A binder at this site must cover a chemically mixed surface, where aliphatic and aromatic side chains on β-strands lie beside acidic and basic groups. Burying the nonpolar groups is generally favorable, whereas taking water away from a charge is costly unless a partner replaces it. The target is a polymerase beta nucleotidyltransferase domain-containing protein from Eubacteriales, and the binder is a nanobody. None of the binders was made or assayed, so all structures and effects on binding are computed predictions.

Target sequence: MEQSIVIKNLANILEQSNISYHFDASTSVFIHGIDFEMDDIDIVFMYSEREKVKEVFKDYKMSLSERVCEIGLEYFFIEVEGQQVHCLFYESSKAINQDEFNKDAEVLLIDGQKMMVQSLEFYLKYSRDKQKLKPRIREYLAQR

Starting nanobody sequence: EVQLVESGGGLVQAGGSLRLSCVASGIDVDNAILAWYRQPPGNERDWVATIFREVIAYADSVKGRFTVSRDNAKNTLYLQMNSLEPEDTATYYCWDYGSKIWGQGTLVTVSS

Here is the predicted structure of the unmutated complex.
């Protein structure tokens, strides 16, 4: 299934389930409307949502959870409608509220679907920009 | 297939510097969760540093002296080691969390 359609379906499920999340990494750039070929769909969740996310997506093919204790990360993959989804949970989010979790995220409305999406400014500041998206992001932001 | 190849080890005097390289294939260093570990002679393998996207963590024993970086064009992970001490003597390994593949290691010997 097309990535944009899978992203919209994911956002619908997450919003209806009242899960704290934001689309992140290059997925955030894709959702803002900058066209490129994206690999995985990346979603960062509040760590407290971990068990709820596993329950909500229990009927999808799901990898085992992996832990990277040194950086306080737990992650797994789910397959949704032919797309690989990378679900990330940082332990540092246990100590913050939803406002702090979302401080660099935006609410977007894409074809009538509400989505929580990491900002382009965050991508400019932190991303390695392998796909050379930053010049396009800067141009996009200059015309906003 | 994931492969990791470390290089840059050698003999160095205390207080000196070395830069280690880990050339990756089968993964992209910008998107992989990668670590440096070290194994001192006769001891267990110890964690040194982990890097994933914008997040970097260091073991307390190396913080301020060692720096991890990446070069996407060469698909290479680096470990810059400064202010080296004899206790830094070890075989240094690159680790990919996703594939669970180790490199073969590169030996660093720090002499007094």
């Amino acid at each position: 299934m097309e990535q944009s359609i899978v992203i919209k379906n994911l956002a619908n499920i997450l919003e209806q389930s009242n899960i704290s999340y934001h689309f992140d990494a290059s997925t955030s750039v894709f959702i803002h409307g900058i066209d490129f070929e994206m690999d995985d769909i990346d979603i960062v969740f509040m760590y407290s949502e971990r068990e709820k996310v596993k329950e909500v997506f229990k009927d999808y093919k799901m990898s085992l959870s992996e832990r990277v204790c040194e950086i306080g990360l737990e992650y797994f993959f789910i397959e949704v409608e032919g797309q690989q989804v990378h679900c990330l949970f940082y332990e540092s989010s246990k100590a913050i509220n939803q406002d702090e979790f979302n401080k660099d995220a935006e609410v977007l409305l894409i074809d009538g679907q509400k989505m929580m999406v990491q900002s382009l400014e965050f991508y400019l500041k932190y991303s390695r920009d392998k796909q050379k998206l930053k010049p396009r992001i800067r141009e996009y932001l200059a015309q906003r | 297939e994931v492969q990791l190849v470390e290089s840059g080890g050698g003999l160095v005097q205390a207080g000196g510097s070395l830069r280690l390289s880990c050339v990756a294939s089968g993964i992209d260093v910008d998107n992989a969760i990668l670590a440096w570990y070290r194994q001192p002679p006769g001891n267990e393998r110890d964690w040194v540093a982990t890097i994933f996207r914008e997040v970097i963590a260091y073991a307390d024993s190396v913080k301020g002296r060692f720096t991890v970086s990446r070069d996407n064009a060469k698909n290479t992970l680096y470990l810059q080691m400064n202010s080296l001490e004899p206790e830094d003597t070890a075989t240094y390994y690159c680790w990919d969390y996703g594939s669970k593949i180790w490199g073969q290691g590169t030996l660093v010997t720090v002499s007094s």

Each mutant is built on and compared with the baseline, the best design so far, which is initially the starting nanobody. Residues are numbered sequentially along each chain, without an antibody numbering scheme.

The first mutant combines D30Y in CDR1 with T50F in CDR2 and is predicted to destabilize the complex severely. In the baseline, Asp30 forms a salt bridge with target Arg128, and Thr50 rests against target Ile71. The aromatic replacements remove a charge at one position and add bulk at both. No reliable binding pose emerges, so the damage cannot be assigned to either change.

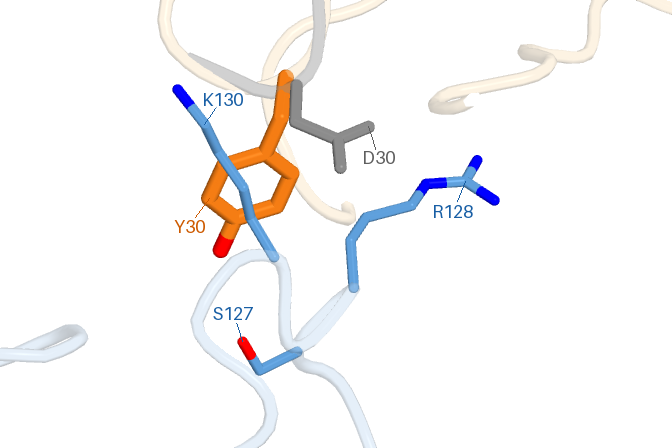
D30Y is laid onto the baseline pose near target Ser127, Arg128 and Lys130, with the old side chain in gray, the new one in orange and target residues in blue. The close-ups each come from a single predicted structure, whose polar contacts are dashed; the description keeps to bonds found in a majority of the models.

Pairing D28Q in CDR1 with R53Y in CDR2 also gives a large predicted destabilization. Both original residues form salt bridges, Asp28 with target Lys130 and Arg53 with Asp42 on a target strand. Neutral replacements cannot keep these ion pairs, which may explain the result, although the mutant cannot be placed on the target with confidence.

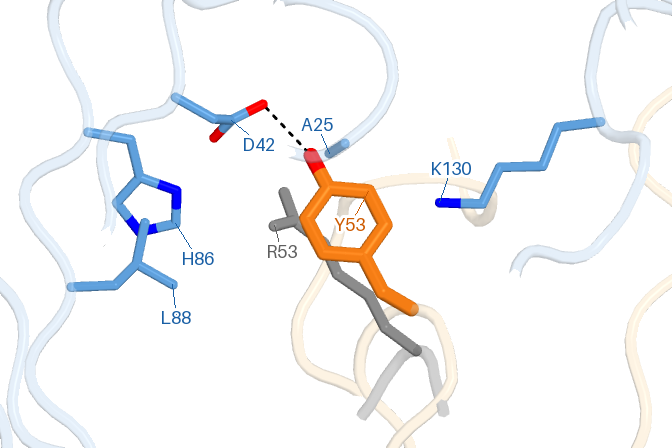
R53Y is shown with target Ala25, Asp42, His86, Leu88 and Lys130.

With A32S in CDR1 and Y97W in CDR3, the predicted stability of the complex is essentially unchanged, and the baseline is retained. Position 32 makes no persistent target contact as either alanine or serine. Tryptophan keeps the contact that Tyr97 makes with target Val68 but gives up its hydrogen bond to target Glu70, suggesting that this bond is dispensable while a large ring remains.

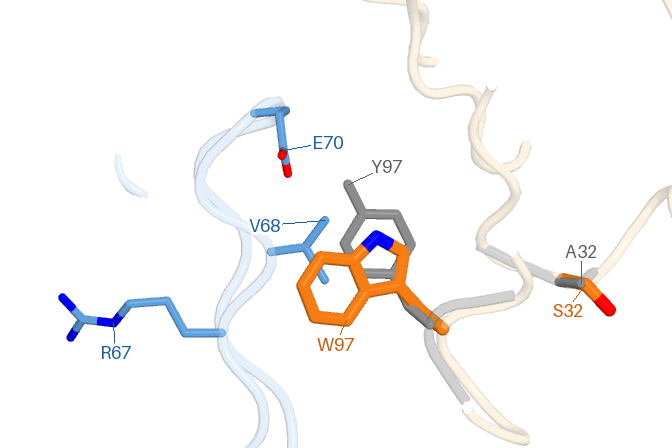
Y97W and A32S are shown with target Arg67, Val68 and Glu70.

The adjacent CDR2 changes F52Y and R53P are predicted to destabilize the complex greatly. Phe52 normally sits against a nonpolar patch formed by target Ile71, Leu73 and Leu88, where a hydroxyl could be costly to bury. Proline at position 53 removes the charge that pairs with target Asp42 and restricts the loop backbone. Without a dependable pose, both explanations remain open.

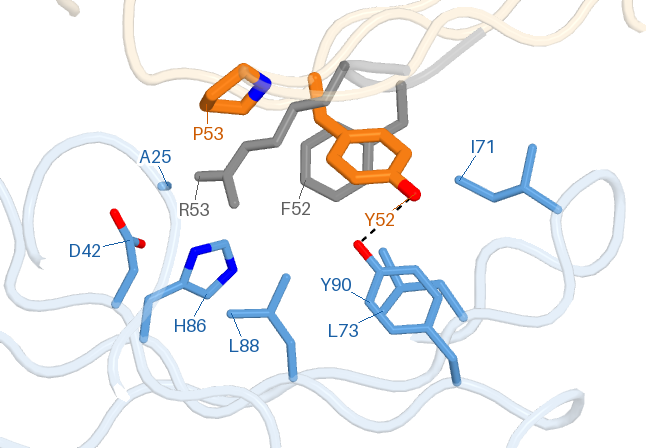
F52Y and R53P appear among target Asp42, Ile71, Leu73, His86, Leu88 and Tyr90.

The single CDR1 change I33P is predicted to stabilize the complex, and this mutant becomes the baseline. Proline touches the same target strand residues as isoleucine, Val68 and Tyr75, while binder Asp28 ceases to lie against target Lys130. These contacts do not explain the gain. One possibility is that the proline ring holds the end of CDR1 in a conformation suited to binding.

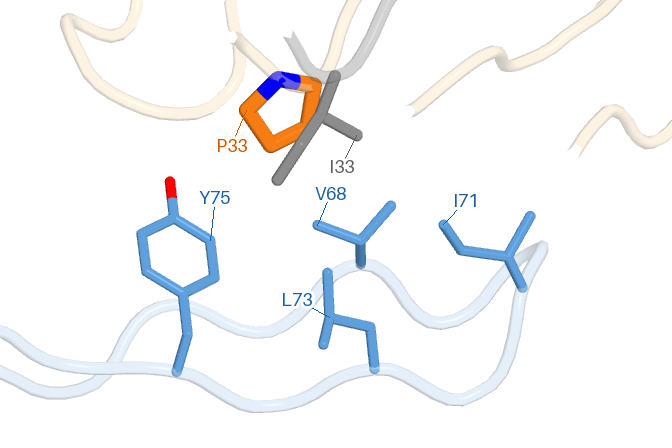
I33P is shown beside target Val68, Ile71, Leu73 and Tyr75.

On the Pro33 baseline, F52Y with Y97M is predicted to be strongly destabilizing. The hydroxyl again alters a ring that meets target Ile71, Leu73 and Leu88. Methionine can reproduce neither the flat face that Tyr97 presents to target Val68 nor its hydrogen bond to target Glu70. The mutant's position on the target is uncertain, and the two effects cannot be separated.

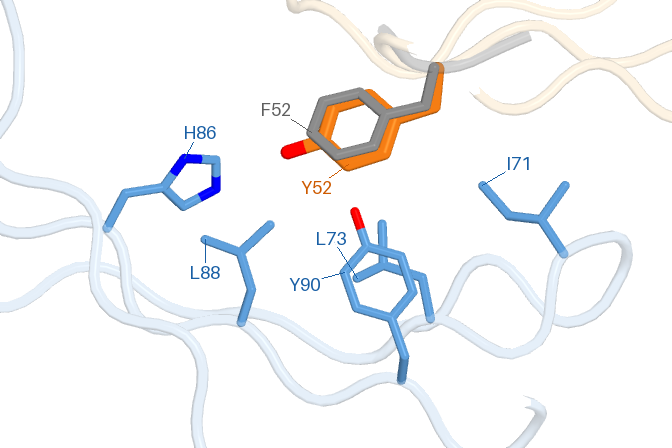
F52Y is superimposed on the baseline pose with target Ile71, Leu73, His86, Leu88 and Tyr90.

D30E alone is predicted to destabilize the complex sharply. Asp30 lies against target loop residues Arg128 and Lys130 and forms a salt bridge with the arginine. Glutamate keeps the charge but carries it one methylene farther out, which may spoil the fit in this setting. The calculation yields no trustworthy pose with which to check that inference.

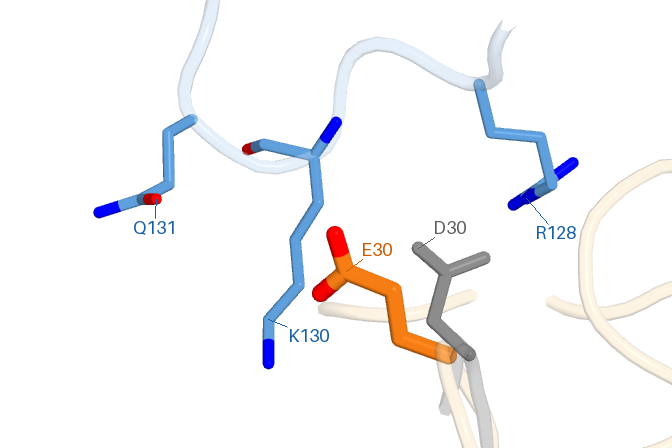
D30E is laid onto the baseline pose beside target Arg128, Lys130 and Gln131.

A large destabilization is predicted for the CDR2 mutant carrying R53Q and E54G. Arg53 pairs with target Asp42 and, in this baseline, hydrogen bonds to target His86. Glutamine does neither and only brushes target Ala25, Tyr90 and Arg128. Glu54 has marginal contact with target Tyr126, Ser127 and Arg128, and glycine has none that persists. Loss of the arginine's interactions seems the likelier cause, though glycine may also loosen the loop.

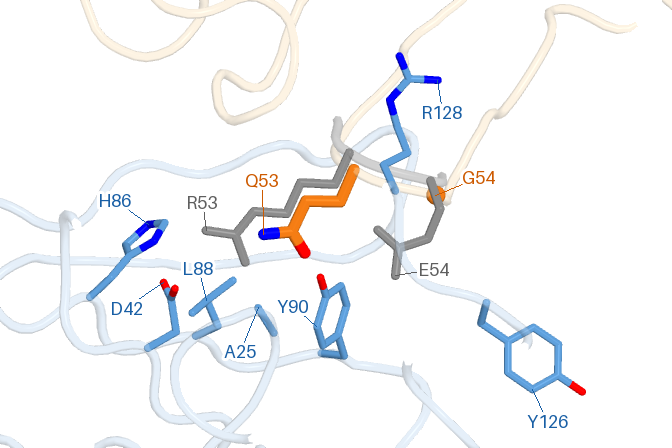
R53Q and E54G are shown with target Ala25, Asp42, His86, Tyr90, Tyr126 and Arg128.

Introducing F52L and Y97L together is predicted to destabilize the complex markedly. Leucine is hydrophobic but smaller than the rings it replaces, so it may cover less of target Ile71, Leu73 and Leu88 from position 52, and less of target Val68 from position 97. It also offers no hydrogen bond to target Glu70. No convincing pose is found, and nonpolar character alone appears insufficient at one or both positions.

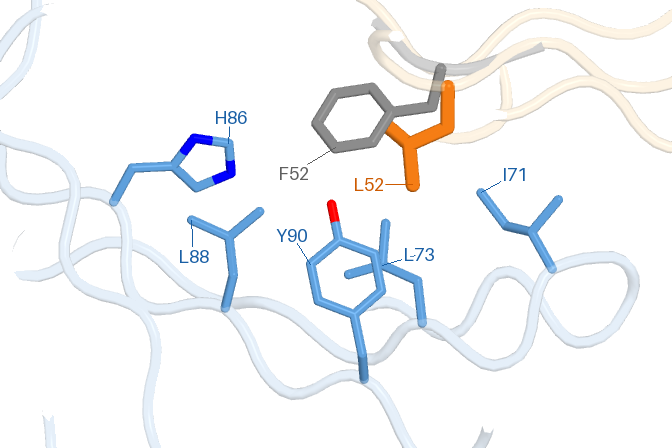
F52L is overlaid on the baseline pose among target Ile71, Leu73, His86, Leu88 and Tyr90.

For P33R in CDR1 with A57V in CDR2, the prediction is a severely destabilized complex. Arginine puts a long, charged side chain where Pro33 meets target Val68 and Tyr75, a surface that accepts both isoleucine and proline. Valine adds branching where Ala57 just grazes target Glu70 and Ile71. A misplaced charge is a plausible cause, but the mutant has no well-defined pose and the valine may contribute.

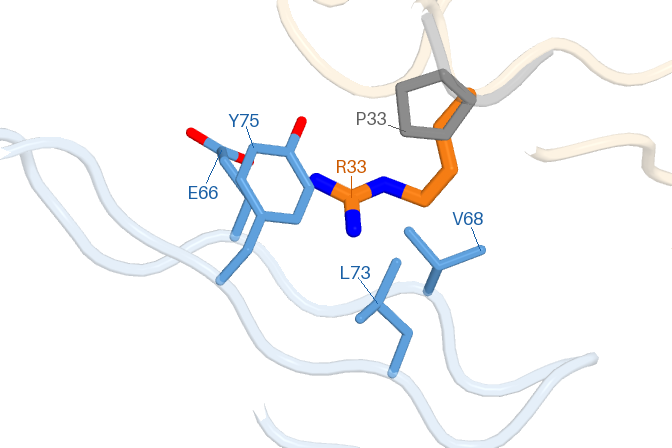
P33R is placed on the baseline pose near target Glu66, Val68, Leu73 and Tyr75.

The CDR3 change K100P is predicted to destabilize the complex greatly. Lys100 forms a salt bridge with Glu66 on a target strand, whereas proline makes no lasting contact with the target. The lost ion pair probably matters, although proline also removes a backbone hydrogen bond donor and could distort CDR3.

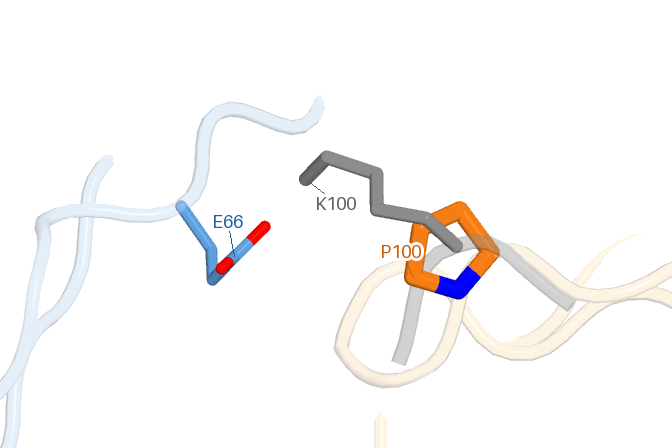
K100P is shown with target Glu66.

Combining D30E in CDR1 with G98F in CDR3 is predicted to stabilize the complex, and both changes enter the baseline. Gly98 scarcely reaches target Glu66 and Tyr75, but phenylalanine lies against Tyr75, Phe77, His86 and Leu88 on the target's strands. Glu30 gives up the aspartate's salt bridge to target Arg128 and only skims target Asp129 and Gln131. Elsewhere, target Glu70 gains hydrogen bonds from binder Trp47 and Thr50, along with closer contact from binder Ala57.

Because D30E alone is strongly unfavorable on the same baseline, the gain points to Phe98, presumably through burial of a largely aromatic patch that glycine leaves uncovered. Whether Glu30 helps or is merely tolerated in its presence is unresolved.

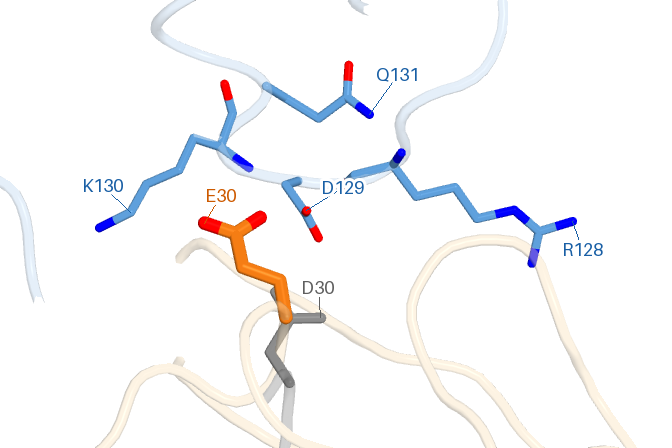
D30E is shown with target Arg128, Asp129, Lys130 and Gln131.

The mutant bearing D28E and F98Y is predicted to destabilize this new complex substantially. Binder position 28 now lies near target Asp39, and the like charges remain close with either acidic side chain. Tyr98 still meets target Tyr75, Phe77 and His86 but loses Leu88. Target Glu70 also loses its hydrogen bonds from binder Trp47 and Thr50 and its packing with the threonine. The added hydroxyl may displace the ring and shift the nanobody, though a contribution from D28E cannot be excluded.

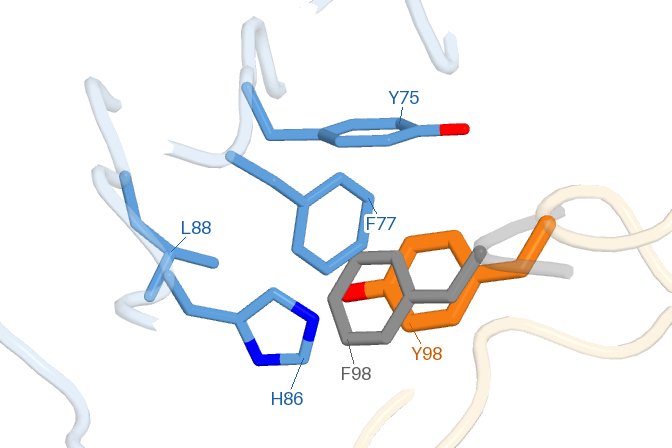
F98Y appears with target Tyr75, Phe77, His86 and Leu88.

In CDR2, V55L is predicted to stabilize the complex and is carried forward. Val55 contacts only target Ile71 in the baseline, while leucine keeps that contact and also reaches target Tyr90, which valine touches in the starting design. The additional carbon probably lets the side chain span both residues and bury more nonpolar surface.

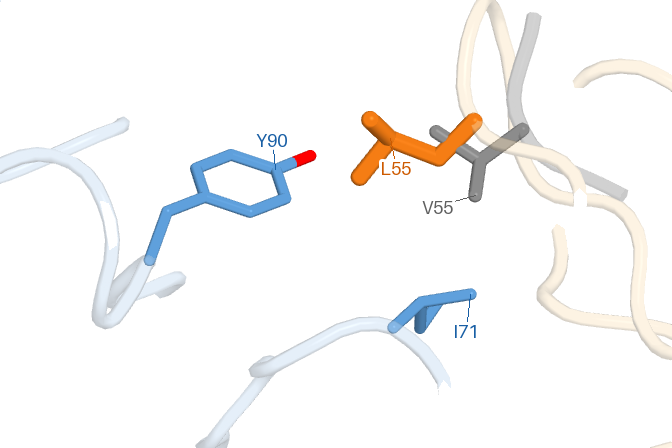
V55L is shown beside target Ile71 and Tyr90.

Together, the CDR2 changes R53Y and A57Y bring a large predicted destabilization. Tyr53 trades the salt bridge with target Asp42 for contact with the small target residue Ala25, and Tyr57 leans on target Ile71 where alanine meets Glu70. Binder Trp47 and Thr50 no longer hydrogen bond to that glutamate, and the threonine no longer packs against it. The new ring contacts apparently fail to repay the loss of partners for these target carboxylates, but neither change is examined alone.

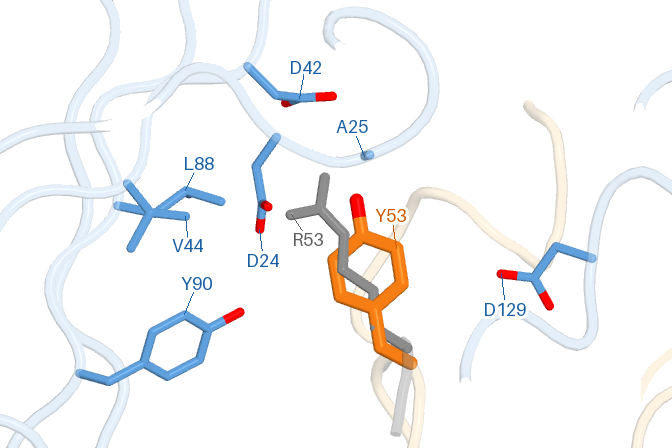
R53Y is shown with target Asp24, Ala25, Asp42, Val44, Leu88, Tyr90 and Asp129.

The best design overall carries D30E, I33P, V55L and G98F. It is predicted to form a much more stable complex than the starting nanobody, and its interface is modelled with confidence.

Final nanobody sequence: EVQLVESGGGLVQAGGSLRLSCVASGIDVENAPLAWYRQPPGNERDWVATIFRELIAYADSVKGRFTVSRDNAKNTLYLQMNSLEPEDTATYYCWDYFSKIWGQGTLVTVSS

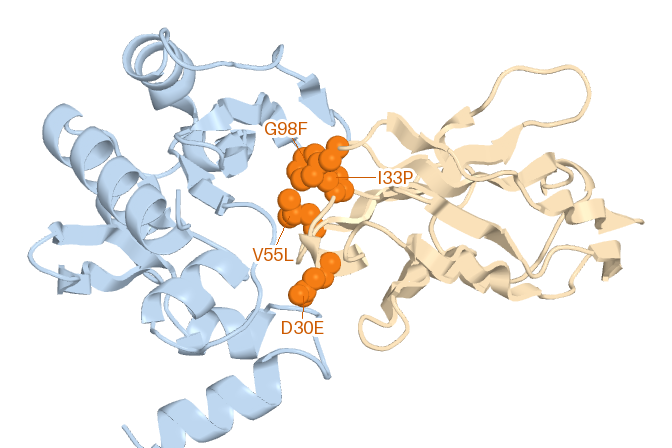
The whole final complex is shown with the target in pale blue, the binder in pale orange and the side chains that differ from the start as orange spheres.

The predictions favor a binder that covers the target's nonpolar surface with closely fitting side chains. Phenylalanine at binder position 98 suits target Tyr75, Phe77, His86 and Leu88, while phenylalanine at 52 covers target Ile71, Leu73, Leu88 and Tyr90. Leucine is preferred to valine at binder position 55, and proline to isoleucine at 33. Binder position 97 appears to accept either tyrosine or tryptophan against target Val68.

Around this core, the favored design supplies partners for the target's acidic groups: binder Arg53 for Asp42, binder Lys100 for Glu66, and hydrogen bonds from binder Trp47 and Thr50 for Glu70, with a small residue at binder position 57 alongside. The salt bridge from binder position 30 to target Arg128 appears expendable once Phe98 is present. The predictions argue against proline at position 100 and against lengthening Asp30 on its own. More tentatively, since the evidence comes from paired changes, they disfavor replacing Arg53, adding a hydroxyl to Phe52 or Phe98, exchanging the rings at 52 and 97 for aliphatic groups, placing a charge at 33, and enlarging the binder residues at 50 and 57.